# Mutating a minibinder against the Sp110 HSR domain

The target was the HSR domain of human Sp110 nuclear body protein.

Target sequence: MFTMTRAMEEALFQHFMHQKLGIAYAIHKPFPFFEGLLDNSIITKRMYMESLEACRNLIPVSRVVHNILTQLERTFNLSLLVTLFSQINLREYPNLVTIYRSFKRVGA

Starting binder sequence: GERQIRRAARRLARQFRLPRFDREILGFFMDILLNFFRRQMAAAGGTDSALARALTREVAASLEHQAARLRRERRAQ

Co-folded model of the target and the binder:
Amino acid sequence: MFTMTRAMEEALFQHFMHQKLGIAYAIHKPFPFFEGLLDNSIITKRMYMESLEACRNLIPVSRVVHNILTQLERTFNLSLLVTLFSQINLREYPNLVTIYRSFKRVGA
Amino acid sequence: GERQIRRAARRLARQFRLPRFDREILGFFMDILLNFFRRQMAAAGGTDSALARALTREVAASLEHQAARLRRERRAQ
Repeated sequence: MFTMTRAMEEALFQHFMHQKLGIAYAIHKPFPFFEGLLDNSIITKRMYMESLEACRNLIPVSRVVHNILTQLERTFNLSLLVTLFSQINLREYPNLVTIYRSFKRVGA
Repeated sequence: GERQIRRAARRLARQFRLPRFDREILGFFMDILLNFFRRQMAAAGGTDSALARALTREVAASLEHQAARLRRERRAQ
């Protein structure tokens, strides 16, 4: 029976919803955040280009990130979390580290 | 226990021929399940071998379900 898998995935989604703003504020520069999402097929090329254009038009990066994370709610899955918390992102966005650890404790 | 759970994840990745990114997904999910396992064992006093065996089976089953889903998602793309 896969009841544990479903319960754990729902808990991860709820935690993502709670942490979404904090994640967005941790992303203080566009590169390599948006490139990681594109390269792992989390966002489309259109979403990628629109996000970079918004940053070029001086919309704060954290607002652009919050918007894209909101769009990704409908397609939430583990691949999004692995991409968000890649070793590159954890290195380039140190404020993600505490948030990453909180995801590891979900369901406890 | 934990060693068996890690071994199961490696076996499933090989068995389902998961590409690298999907192996990372399975590993991420395994880490969460291992933290859950540790907390359950600590709550029970840490040495209940019947509980450890039952939880190991539950976690391994959850990993297998996830690995199978990852393979199905690749076929749908």

All structures and binding effects here are computed predictions, not measurements.

## 1. I32D/N35Q

Grafting I32D/N35Q onto the starting binder greatly loosened its predicted grip. On binder helix 2, I32 had rested against the target's M8 and L12, while N35 hydrogen-bonded to the backbone of target K104. The variant could not be placed reliably. Putting a charge against hydrophobic residues was a plausible cause, though N35Q may have contributed.

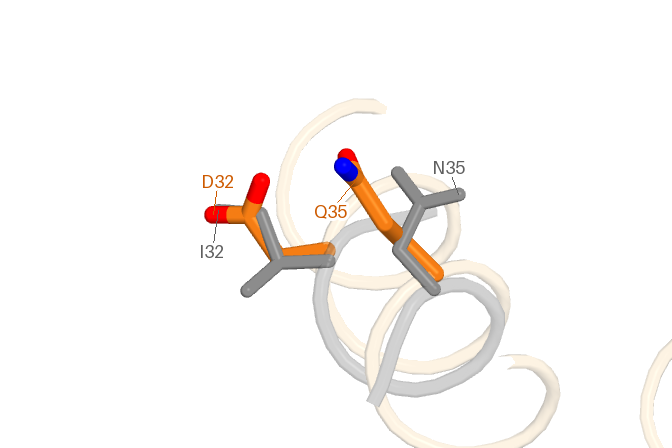
I32D/N35Q with the old binder overlaid on the new pose: old side chains are gray, new ones orange, and target residues blue, though none is near enough to appear here. The close-ups each come from a single predicted structure, whose polar contacts are dashed; some don't hold up in repeat predictions, and the text doesn't count them.

## 2. E24M/F36I

E24M/F36I was worth a look because it severely impaired predicted binding. M24 made fuller contact with target V82 than the glutamate had. But where F36 had covered target M4 and M8, I36 met M8 and G107, suggesting that isoleucine could not span both methionines. Binder S62 and Q66 also lost their hydrogen bonds to the target.

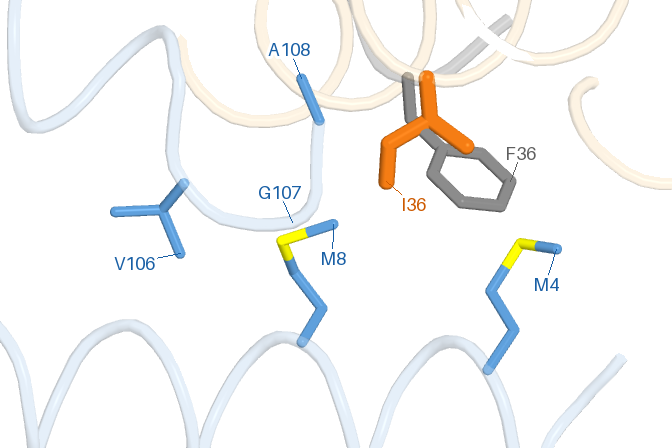
F36I beside target M4, M8 and G107.

## 3. D31E/Q66N

For predicted binding, D31E/Q66N was detrimental. Lengthening D31 cost its salt bridge with target K104. Shortening Q66, on helix 3, broke its hydrogen bond to target E9 and left it only grazing L78. Both mutations preserved the functional group, so reach and geometry probably mattered.

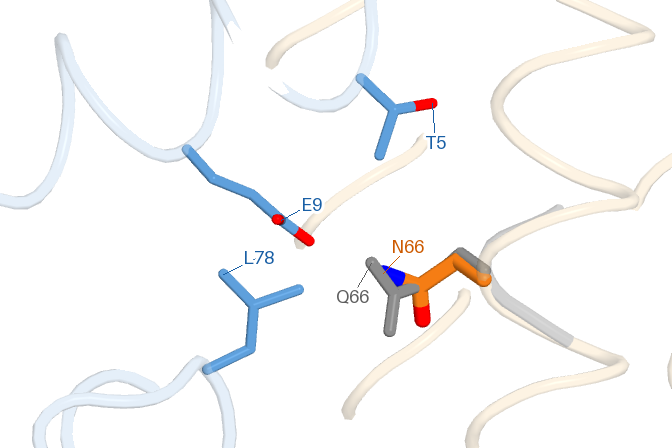
Q66N near target T5, E9 and L78.

## 4. F21Q/F36V

Adding F21Q/F36V to the working design, still the starting sequence, sharply weakened its modeled grip. F21, on helix 2, had lain against target N40, S79 and V82, whereas Q21 offered only a hydrogen bond to S79. V36 touched target G107 but neither M4 nor M8, again hinting that position 36 needed bulk.

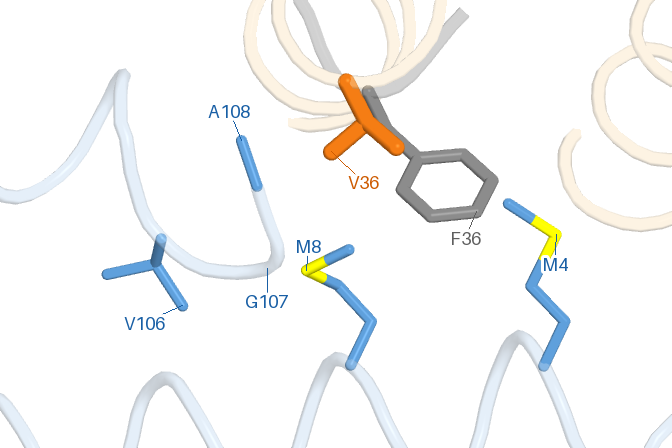
F36V with target M4, M8 and G107.

## 5. R39D/S62H

R39D/S62H merited a look because it greatly impaired computed binding. On helix 2, D39 lost the arginine's contact with target A108. On helix 3, H62 kept the serine's hydrogen bond to target T5 and also reached M1 and M4. However, binder F28 lost touch with target V82 and Y100, so accommodating the larger histidine may have disturbed packing elsewhere.

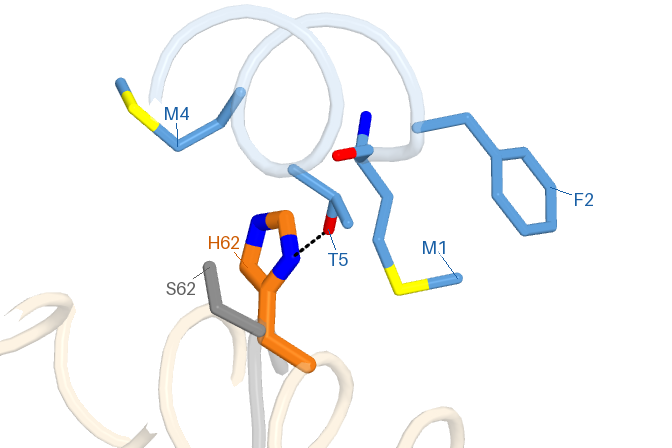
S62H among target M1, F2, M4 and T5.

## 6. F21R/I25N

For modeled binding, F21R/I25N was unfavorable. R21 replaced the ring's packing with a hydrogen bond to target N40. I25 had contacted target L78, S79 and V82, but N25 retained only V82. The binder shifted, and its F28 left target L78, L81 and V82. A hydrophobic residue at 25 may have helped keep helix 2 seated.

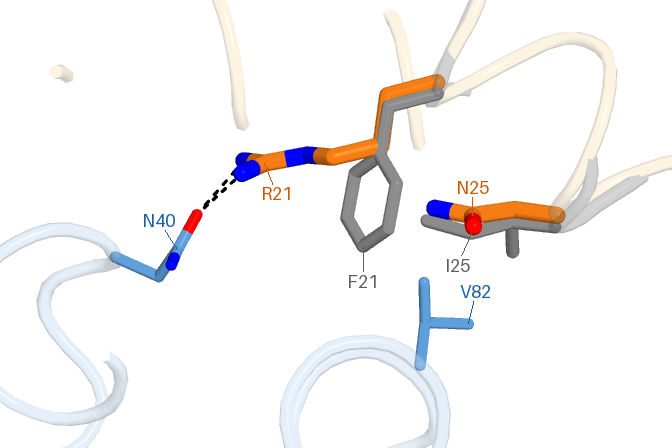
F21R/I25N near target N40 and V82, with the old binder overlaid on the new pose.

## 7. I25L/R39K

Grafting I25L/R39K onto the working design loosened its predicted grip. L25 kept the isoleucine's partners, and K39 stayed against target A108 while adding a hydrogen bond to its backbone. These local contacts did not explain the decline, although binder F28 and Q66 both lost contact with target L78.

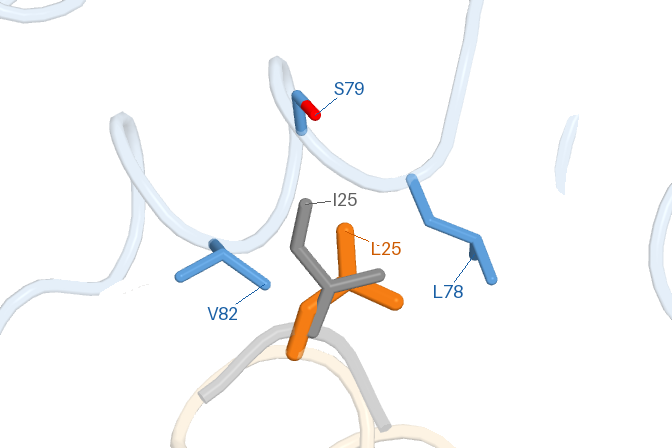
I25L against target L78, S79 and V82.

## 8. F21N/E58F

F21N/E58F deserved a look because it left predicted binding far weaker. N21 only brushed target N40 and S79 and lost V82, perhaps being too short to replace the ring. On helix 3, F58 kept the glutamate's contact with target M4 and added T3. Meanwhile, binder F36 lost target M8, and the hydrogen bonds to target T5 and E9 disappeared.

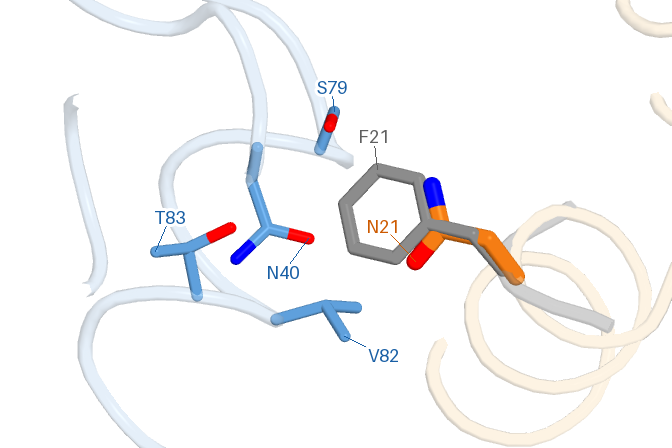
F21N facing target N40, S79, V82 and T83.

## 9. E58Q/Q66M

For predicted binding, E58Q/Q66M was slightly beneficial. Position 58 shed its charge and stayed against target M4. M66 gave up the glutamine's hydrogen bond to target E9 but still met L78. Either mutation may have better suited its hydrophobic neighbor, and both entered the working design.

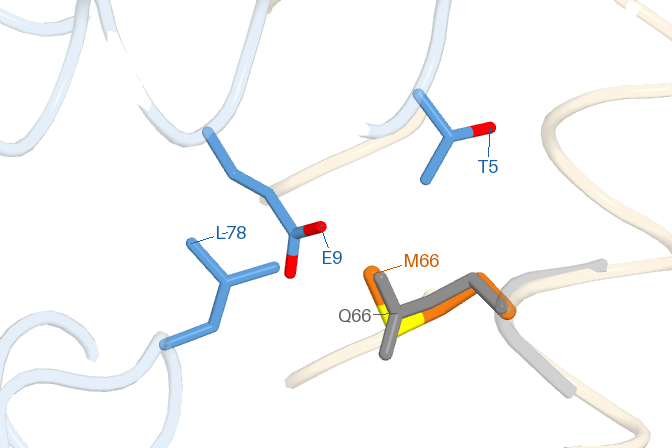
Q66M alongside target T5, E9 and L78.

## 10. I32V/V59I

Adding I32V/V59I to the working design slightly improved its modeled grip. I32 had touched target M8, L12 and K104, while V32 retained only M8. On helix 3, position 59 merely skimmed target M4 both before and after. The contacts offered no clear reason for the gain. Both mutations were carried forward.

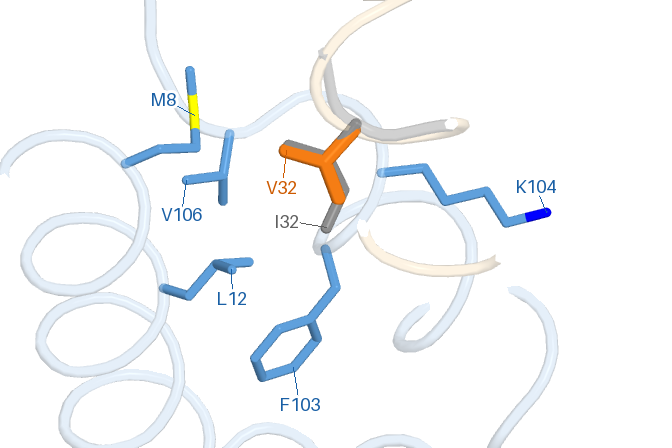
I32V near target M8, L12 and K104.

## 11. H65E

H65E was worth a look because it improved predicted binding. In the working design, this helix 3 histidine had hardly reached target T5. Glutamate settled against T5 and hydrogen-bonded to it, while binder S62 gained contact with target M4. A carboxylate is a good hydrogen-bond acceptor, which probably suited this polar spot. H65E was kept.

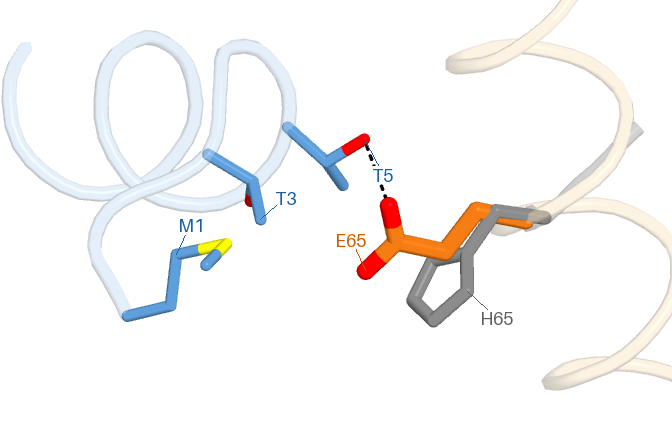
H65E beside target M1, T3 and T5.

## 12. F21R/M66E

For computed binding, F21R/M66E was detrimental. R21 exchanged some of the ring's packing for hydrogen bonds to target N40, S79 and T83. M66 had lain against target E9 and L78. E66 still touched L78 but brought a negative charge close to E9, whose salt bridge with binder R69 disappeared. Repulsion was a likely cause.

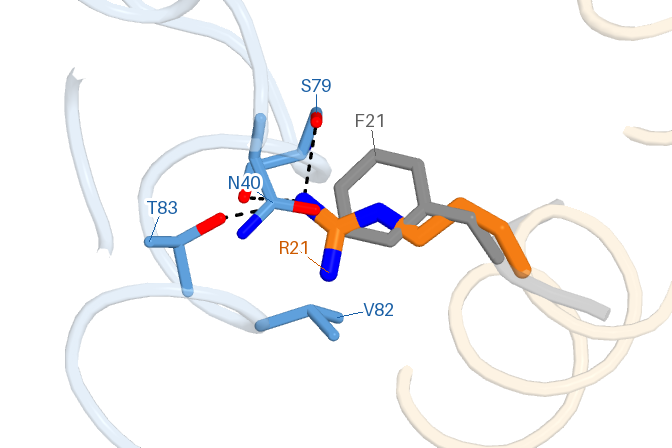
F21R with target N40, S79, V82 and T83.

## 13. V32L/R69N

Grafting V32L/R69N onto the working design left its predicted grip about the same. L32 made solid contact with target M8, L12, K104 and V106, which V32 by then only grazed. On helix 3, N69 lost the arginine's salt bridge with target E9. A gain and a loss may have canceled, or both may have been minor. Neither mutation was kept.

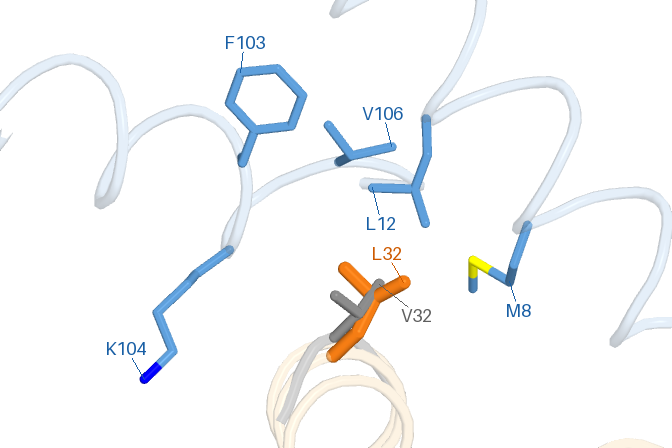
V32L among target M8, L12, K104 and V106.

## 14. I59F/M66Y

I59F/M66Y merited a look because it impaired modeled binding. F59 touched target M4, as I59 had in the working design. Y66 met target T5 instead of the methionine's partners, E9 and L78, and binder F28 traded target L12 and Y100 for L78. A rigid ring may have fitted position 66 poorly, though I59F could have shared responsibility.

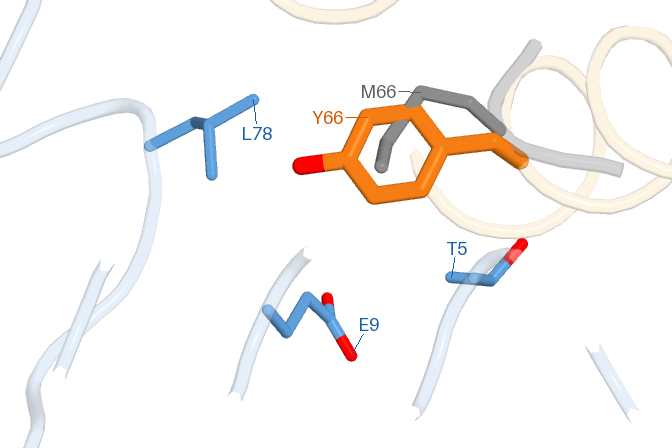
M66Y near target T5, E9 and L78.

## 15. F21R

For predicted binding, F21R was roughly neutral. Like phenylalanine, arginine lay against target N40 and V82, and it added hydrogen bonds to N40, S79 and T83. Its long chain and polar tip apparently compensated for the ring. This pointed to M66E as the liability in variant 12 and, less directly, to I25N in variant 6. The working design kept F21.

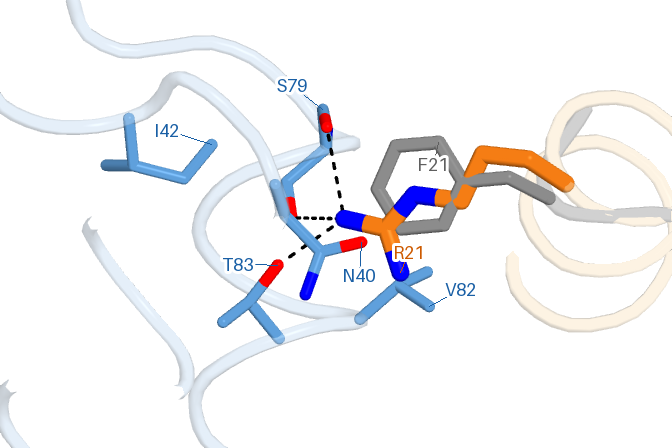
F21R surrounded by target N40, I42, S79, V82 and T83.

## What the predictions favor

The best design came from variant 11 and carried I32V/E58Q/V59I/H65E/Q66M. It was predicted to bind far better than the start, with a confidently modeled interface.

Final binder sequence: GERQIRRAARRLARQFRLPRFDREILGFFMDVLLNFFRRQMAAAGGTDSALARALTRQIAASLEEMAARLRRERRAQ

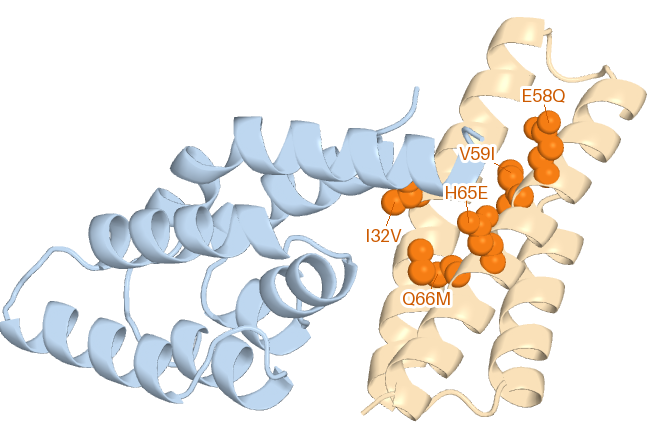
The final complex, with the target pale blue, the binder pale orange and side chains that differ from the start as orange spheres.

The predictions favor a hydrophobic face on binder helix 2, with I25, F28, F29, L33 and F36 covering the target surface around M4, M8, L12, L78 and V82. Position 21 accepts phenylalanine or arginine, and position 32 suits an aliphatic side chain. Alongside them, binder D31 and N35 engage target K104, while binder R39 hydrogen-bonds to the neighboring target backbone.

On helix 3, the clearest preference is for glutamate at 65, which joins the small S62 in hydrogen-bonding to target T5. The favored design also sets Q58 and I59 against target M4, a flexible M66 against target L78, and R69 opposite target E9.

The models argue against negative charge at 32 or 66, smaller branched residues at 36, short polar residues at 21 or 25, and rings at 62 or 66. Those warnings come from paired mutations, so each remains an inference.